Side-chain replacements in a minibinder against an ester cyclase

The target was an ester cyclase from Pseudomonadota, possibly one domain of it: MRALDIIQRLHDLWNSGAIADIPLVYSPSFVAHMPKGWAQSTFEGHAGARAMLLRIRTAFPDWREEILDTIETANKVVTRYRSSGINTGPLDDVLPTGRKIVVEEISIYRVADGLVQEQWCLVDDLAFARQLGLLQ

The starting design was a helical minibinder of 88 residues: SRLARLMAEVAKGVMESGNLEIEEAFLAFNQLYGKFVQYKASRRRRMPPAERRRLERDFRRLYQAVKDYGSPRFLRAVEAFERELARN

Co-folded model of the target and the binder:
């Protein structure tokens, strides 16, 4: 299975919320480095991957990630993707705003042994916060 | 709203549980809740009858699962949502 196919499965998982499928995509040794807008910026293992998915799909049960661009190397895949959802649930300690967000994200994934081993994620945190109405 | 605050507390408990079955049940519940909230936000545009029936069936299955192993707070959130569904 190509690294690109594994990353497509990752985005499909985020679009479905099929949290039980996390071991099919993520290594037990997985490490995520999330953007600074996340209160917790490092997540590990399957439990870490589940925590990331829960955070986002709690806040946005209709969360959708649309791949816009992909760069594949031997051991890394980069996706630029558009993320969207309506904030009908809580985000950390923030009560739902009812607002729709649409932002672009870029993630770098290290892939080995048919599984995602590591992720570095950047997102336009300013746009995200502004769209949710959390800025002055 | 009171239900939104209760959902926030339930979400914290689910995340702290580390329990896959509870996490799956919560995500299913949250999806049903989110669909309902979106219909309410559209100023009471009626949910199509077939879609409402599917939501009610999915809710009944979820309720039984939560009753068996959900926390008391999680069960209260499900029961509060049930009352909201009855009121449309």
């Amino acid at each position: 299975m190509r690294a690109l196919d594994i990353i497509q499965r990752l985005h499909d998982l985020w679009n479905s919320g099929a949290i039980a499928d996390i071991p099919l995509v993520y290594s037990p040794s997985f490490v995520a480095h999330m953007p600074k807008g996340w209160a917790q910026s490092t997540f590990e293992g399957h439990a870490g991957a589940r925590a990331m998915l829960l955070r986002i799909r709690t806040a946005f049960p209709d969360w959708r990630e649309e791949i816009l661009d992909t760069i594949e190397t031997a051991n890394k895949v980069v996706t630029r993707y558009r993320s969207s959802g309506i904030n009908t649930g809580p985000l950390d300690d923030v009560l739902p705003t009812g607002r729709k967000i649409v932002v672009e994200e870029i993630s770098i994934y290290r892939v080995a042994d048919g599984l995602v081993q590591e992720q570095w994620c950047l997102v336009d945190d300013l746009a995200f916060a502004r769209q949710l109405g959390l800025l002055q | 709203s009171r239900l939104a605050r209760l959902m926030a507390e339930v979400a914290k408990g689910v995340m702290e549980s580390g329990n896959l079955e509870i996490e799956e049940a919560f995500l299913a519940f949250n999806q049903l809740y989110g669909k309902f909230v979106q219909y309410k936000a559209s100023r009471r545009r009626r949910m199509p009858p077939a879609e409402r029936r599917r939501l009610e069936r999915d809710f009944r299955r979820l309720y039984q699962a939560v009753k068996d192993y959900g926390s008391p707070r999680f069960l209260r959130a499900v029961e509060a949502f049930e009352r909201e569904l009855a009121r449309n």

The binder's first two helices lay against the target's helical residues Ile19, Ala20, Arg50, Leu54, Arg57 and Thr58, and reached strand residue Ile86 and loop residues including Pro61, Thr88, Pro90 and Pro96. The site thus mixed nonpolar surface with charged and hydrogen-bonding groups. All structures and binding outcomes here are a model's predictions, not measurements. Each variant was made from, and compared with, the best design so far, called the baseline.

With R5M and L27W, the binder's predicted engagement with the target was greatly impaired. In helix 2, Leu27 had nestled against target Ile19, Leu54 and Arg57, whereas tryptophan met Gly17 and Arg57. In helix 1, Met5 only grazed target Leu95, where arginine had rested. Binder Gly18 also lost its backbone hydrogen bond to target Arg50, so the bulky ring may have shifted neighbouring contacts.

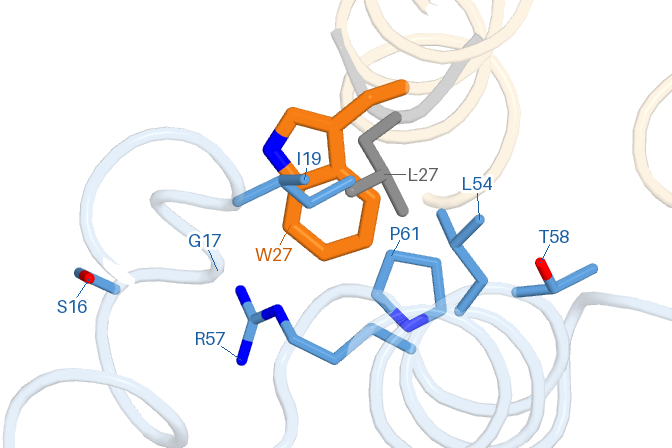
L27W is shown near target Gly17, Ile19, Leu54 and Arg57, with the old side chain gray, the new one orange and target residues blue. Each close-up shows one of several predicted models, with close polar atoms joined by dashes; the text counts only contacts that most of the models share.

The computed outcome for N30W with Q38M was a large loss. The model could not place this variant reliably. In helix 2, Asn30 had hydrogen-bonded to the backbone of target Arg57 and Thr58, and Gln38 had touched target Ile86. Tryptophan probably could not reproduce the bonds of a small amide.

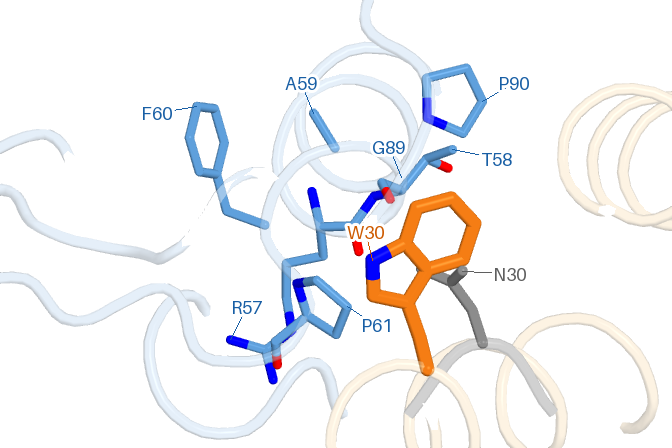
N30W is overlaid on the baseline pose near target Arg57, Thr58 and Pro61.

Given A4D, L27N, Q38M and N88S, predicted binding rose sharply. Met38 lay against target Thr88 as well as Ile86, a plausible use for a flexible nonpolar chain. Asn27 traded leucine's nonpolar contacts for a hydrogen bond to the backbone of target Gly17. Asp4 kept alanine's contact with target Pro96, terminal residue 88 stayed free, and binder Lys12 lost its salt bridge to target Asp93. No single replacement could be credited, but all four entered the baseline.

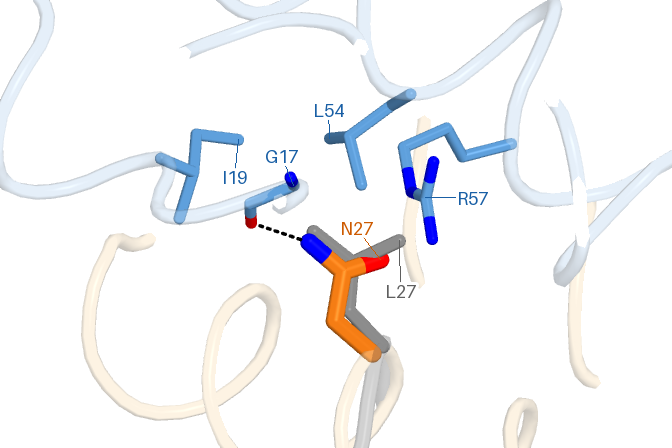
L27N is shown among target Gly17, Ile19, Leu54 and Arg57.

Introducing A11I and G34S greatly decreased predicted affinity. No dependable complex emerged. Ala11 in helix 1 had skimmed target Thr58 and Pro90, and Gly34 in helix 2 had skimmed Pro61 and Thr88. Such small residues may have let the helices approach closely, leaving little room for additions.

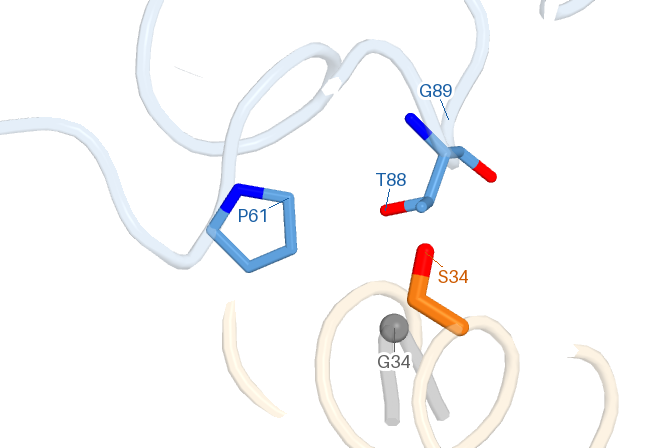
G34S is overlaid on the baseline pose beside target Pro61, Thr88 and Gly89.

When the binder took on M7K, L20I, N27Y and N30A, its modelled engagement was severely impaired. Its position became uncertain. Met7 had brushed target Pro90, and Leu20 had covered target Ile19 and Ala20. Both asparagines had bonded to the target backbone, so losing their amides was one possible cause.

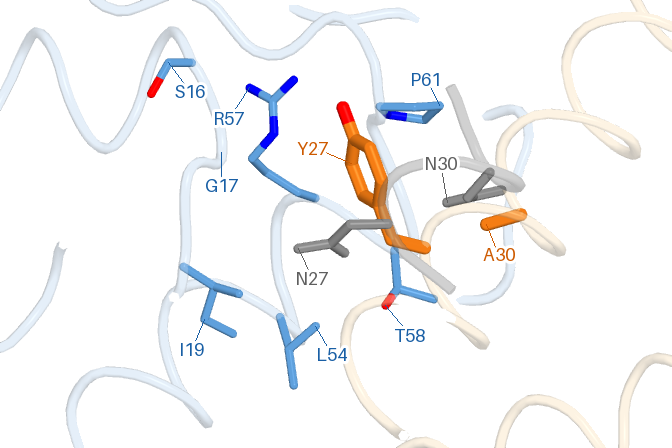
N27Y and N30A are overlaid on the baseline pose near target Gly17, Arg57 and Thr58.

The predicted outcome for D4A, N27L, E56R and K67E was a wash. Ala4 still touched target Pro96, and Leu27 gave up the Gly17 bond to regain target Ile19, Leu54 and Arg57. Positions 56 and 67, in helix 3, had no lasting target contact. The baseline stood. Since two earlier replacements were undone without evident cost, the retained Met38 became a plausible, though unproven, source of the earlier gain.

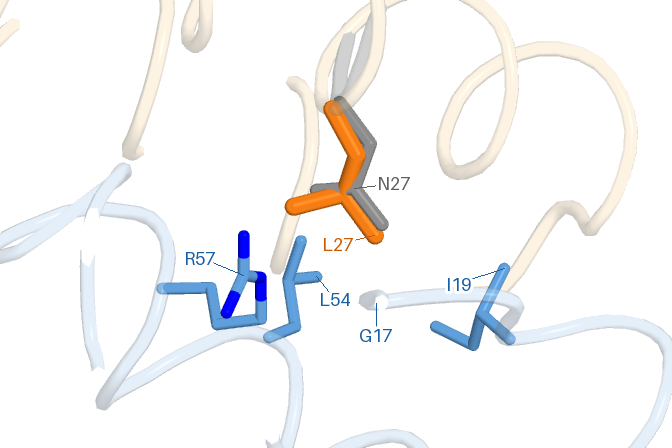
N27L is shown among target Gly17, Ile19, Leu54 and Arg57.

With F26S and G34S, computed binding dropped steeply. The model found no trustworthy arrangement. Serine removed the helix 2 ring that had leaned on target Thr58, while position 34 again gained a side chain near target Pro61 and Thr88. Either could have disturbed the fit.

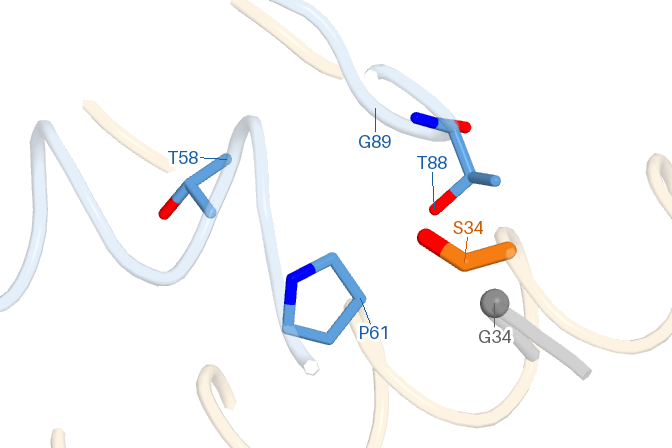
G34S is overlaid on the baseline pose near target Thr58, Pro61 and Thr88.

Introducing M7W and F26Y decreased predicted affinity. Trp7 made fuller contact with target Pro90, and Tyr26 added a contact with target Leu54 and a hydrogen bond to Thr58. However, binder Asn30 lost its bond to the Thr58 backbone and its contact with Pro61. The new interactions may have come at the expense of better ones.

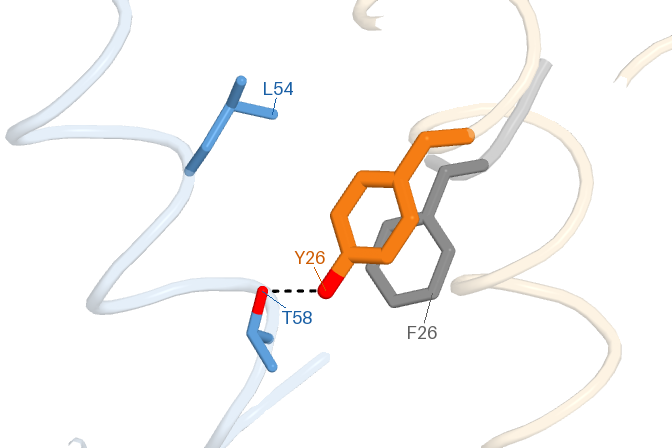
F26Y is shown beside target Leu54 and Thr58.

With N27L and V37K, the binder's predicted engagement was enhanced. Leu27 again exchanged the Gly17 bond for target Ile19, Leu54 and Arg57, suiting that largely nonpolar patch. Lys37, further along helix 2, kept valine's contact with target Thr88. Binder Val14 also reached target Leu54, and Glu24 reached Ile19 and Ala20. N27L had appeared before without a net gain, so it could not take sole credit. Both replacements joined the baseline.

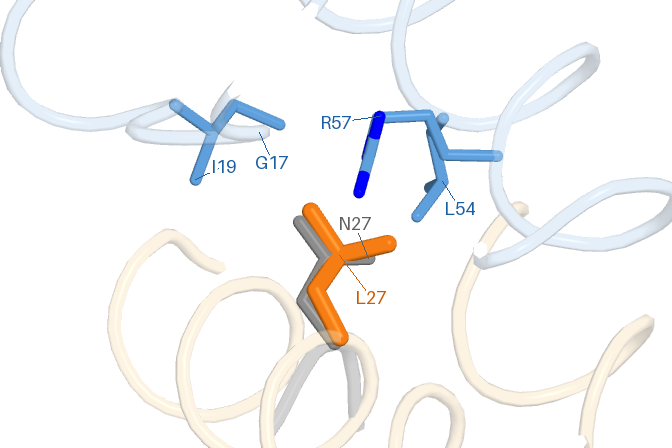
N27L is shown with target Gly17, Ile19, Leu54 and Arg57.

The modelled outcome for E24W, F26N, N30L and K37L was a heavy loss. No reliable placement was found. These helix 2 positions had spanned the site from target Ile19 to Thr88. Asn26 put a polar group where a ring had met target Leu54 and Thr58, while the Leu30 side chain could not hydrogen-bond, so both were plausible mismatches.

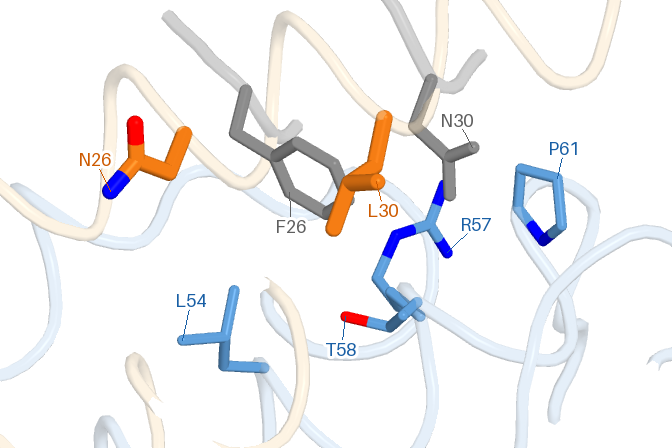
N30L and F26N are overlaid on the baseline pose near target Leu54, Arg57, Thr58 and Pro61.

Given D4I, G18K, L20Y and N30M, predicted binding fell sharply. The binder adopted a different pose. Ile4 left target Pro96 for a surface including Ile106 and Leu122, and Met30 left the Arg57 and Thr58 backbone for one including Ile108 and Trp120. Loop residue 18 lost its bond to target Arg50, and Tyr20 had no consistent partner. The new contacts apparently did not repay those surrendered.

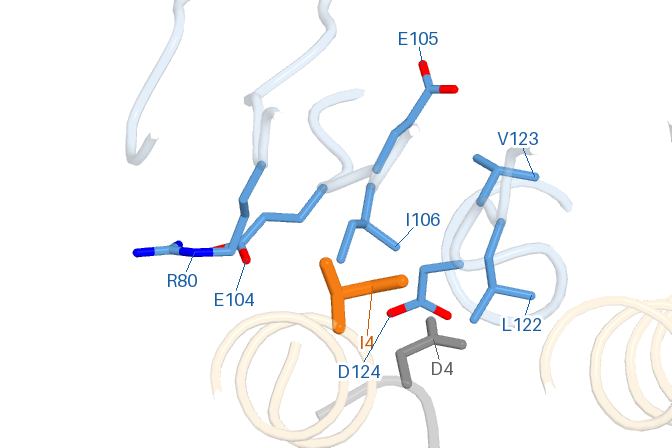
D4I is shown near target Arg80, Ile106 and Leu122, with the old binder overlaid on the new pose.

Introducing E23M, F26W, L27A and K37M greatly reduced computed affinity. In helix 2, Met23 kept target Leu54 but lost Ile19 and glutamate's salt bridge to Arg50. Ala27 scarcely reached target Leu54, and Trp26 bonded to Thr58 but left Leu54. Met37 stayed on target Thr88. Losing a charge pair along with nonpolar coverage probably contributed.

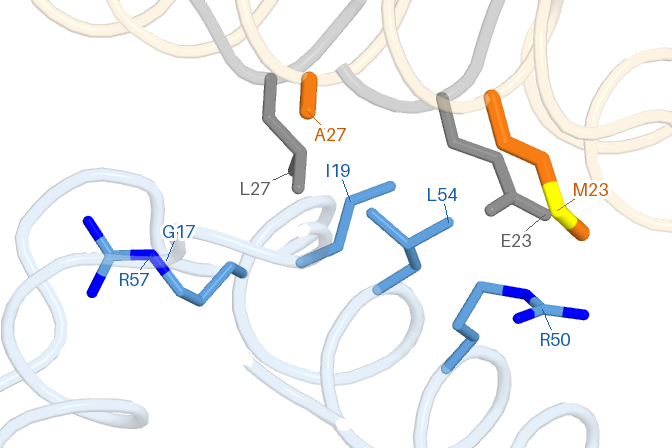
E23M and L27A are shown near target Ile19, Arg50, Leu54 and Arg57.

When the binder took on G18Y, L20R, E24L and L27M, its predicted engagement was strongly impaired. Tyr18 touched target Arg50 without glycine's backbone bond. Arg20 and Leu24 kept only faint contact with target Ala20 and Ile19 respectively, and Met27 exchanged target Ile19 for Gly17. The hold around Ile19 seemed to have loosened, even though position 24 became more hydrophobic.

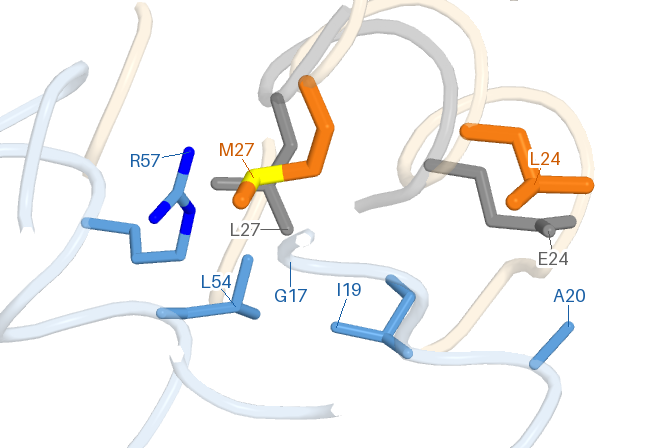
L27M and E24L are shown near target Gly17, Ile19, Ala20 and Leu54.

The computed outcome for M15V, E23R, E24Q and Y33W was a large loss. The model could not settle on a complex. Met15 had reached from helix 1 to target Leu54 and Thr58, Glu24 had touched Ile19 and Ala20, and Tyr33 had brushed Thr88. Valine shortened that reach, while Arg23 put a positive charge where glutamate had paired with target Arg50, probably causing repulsion.

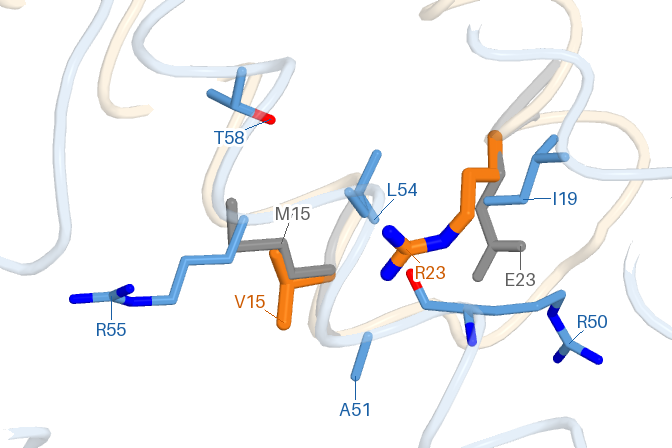
M15V and E23R are overlaid on the baseline pose near target Arg50, Leu54 and Thr58.

With D4Y, M7A, E23S and F26H, predicted binding dropped greatly. The placement was again unreliable. Positions 4 and 7 had bordered target Pro96 and Pro90. Serine could not form the salt bridge to target Arg50, and histidine offered target Leu54 a smaller, more polar ring; either might have mattered.

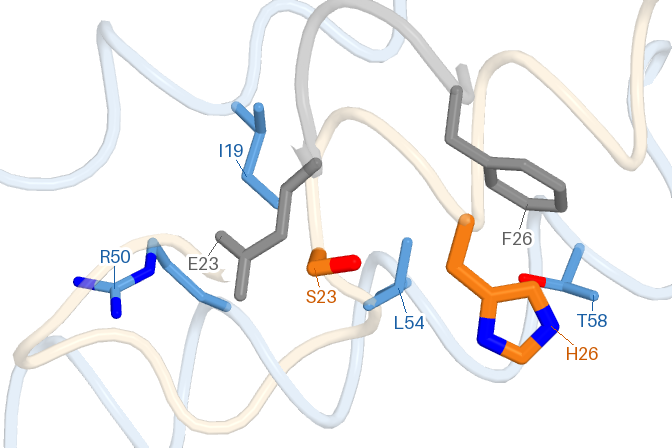
E23S and F26H are overlaid on the baseline pose near target Ile19, Arg50, Leu54 and Thr58.

Introducing L20V, E24W, L27N and Q31H sharply lowered modelled affinity. Val20 moved from target Ile19 and Ala20 to Arg50, although Trp24 kept both former residues covered. Asn27 bonded to target Gly17 and kept Ile19 but lost Leu54 and Arg57, while His31 remained marginal near Pro61. Binder Gly18 lost its Arg50 bond. Since Asn27 had been tolerated earlier, the other replacements may have mattered more.

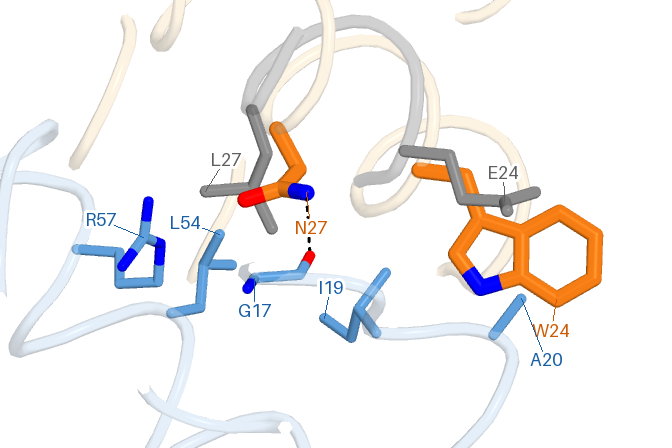
L27N and E24W are shown near target Gly17, Ile19, Ala20 and Leu54.

With A11L and N30E, the binder's predicted engagement was greatly impaired. Leu11 pressed more fully against target Thr58 and Pro90, but binder Met15 lost Thr58. Glu30 touched target Thr58 without asparagine's backbone bonds or Pro61 contact. A carboxylate cannot donate hydrogen bonds to backbone carbonyls, which may explain part of the loss.

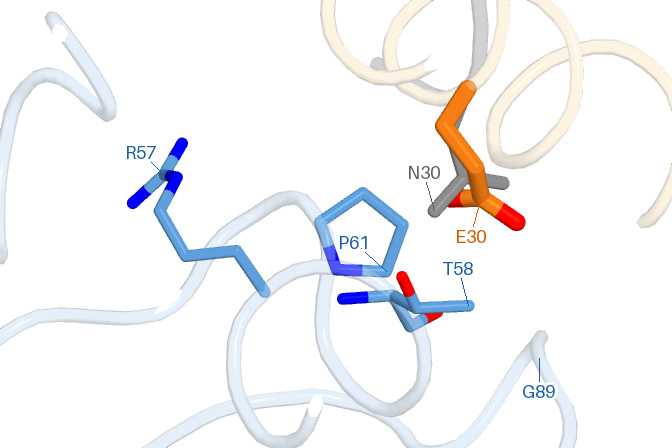
N30E is shown near target Arg57, Thr58 and Pro61.

The predicted outcome for L20F, E24W, N30D and K37T was a severe loss. No credible complex was obtained. Larger rings replaced residues that had met target Ile19 and Ala20, and threonine shortened the chain beside target Thr88. Aspartate kept the shape of Asn30 but lacked its donor group, suggesting, without isolating it, that shape alone was insufficient.

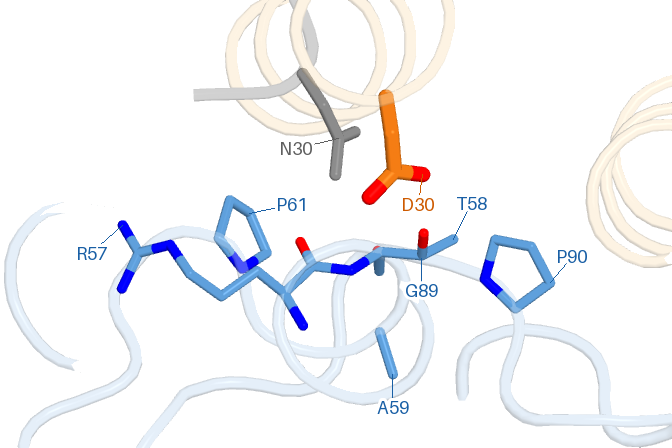
N30D is overlaid on the baseline pose near target Arg57, Thr58 and Pro61.

The best design was the variant made by N27L and V37K. It differed from the start by A4D, V37K, Q38M and N88S, and was predicted to bind far better, with a confidently modelled interface: SRLDRLMAEVAKGVMESGNLEIEEAFLAFNQLYGKFKMYKASRRRRMPPAERRRLERDFRRLYQAVKDYGSPRFLRAVEAFERELARS

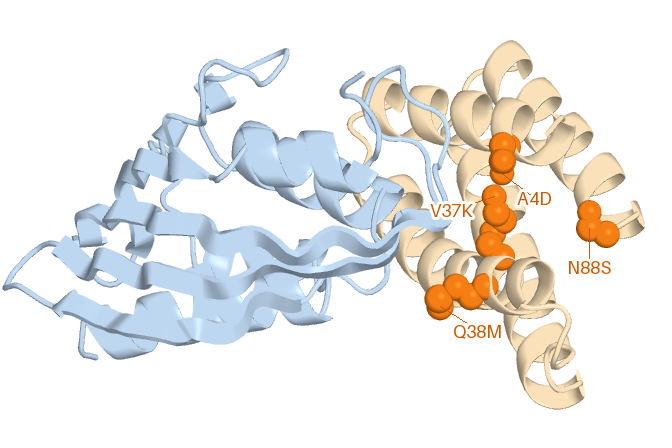
The whole final complex is shown with the target pale blue, the binder pale orange and side chains that differ from the start as orange spheres.

For this target, the predictions favored a nonpolar core framed by specific polar contacts. Binder Val14, Met15, Leu20, Phe26 and Leu27 covered the patch formed by target Ile19, Ala20, Leu54 and Thr58, helped by Glu24, although asparagine could also serve at position 27. The favored polar contacts were the backbone of binder Gly18 and an acidic residue 23 against target Arg50, and the amide of binder Asn30 against the backbone of target Arg57 and Thr58. At the edge, the best design placed a flexible nonpolar Met38 on target Ile86 and the long chain of Lys37 on Thr88.

The predictions disfavored variants that enlarged binder Ala11 or Gly34, put aromatic rings at position 27, or replaced Gly18, Leu20, Glu23, Phe26 or Asn30. Because replacements always came in groups, these preferences remained inferences, but added bulk or new hydrogen bonds repeatedly failed to help when established contacts gave way.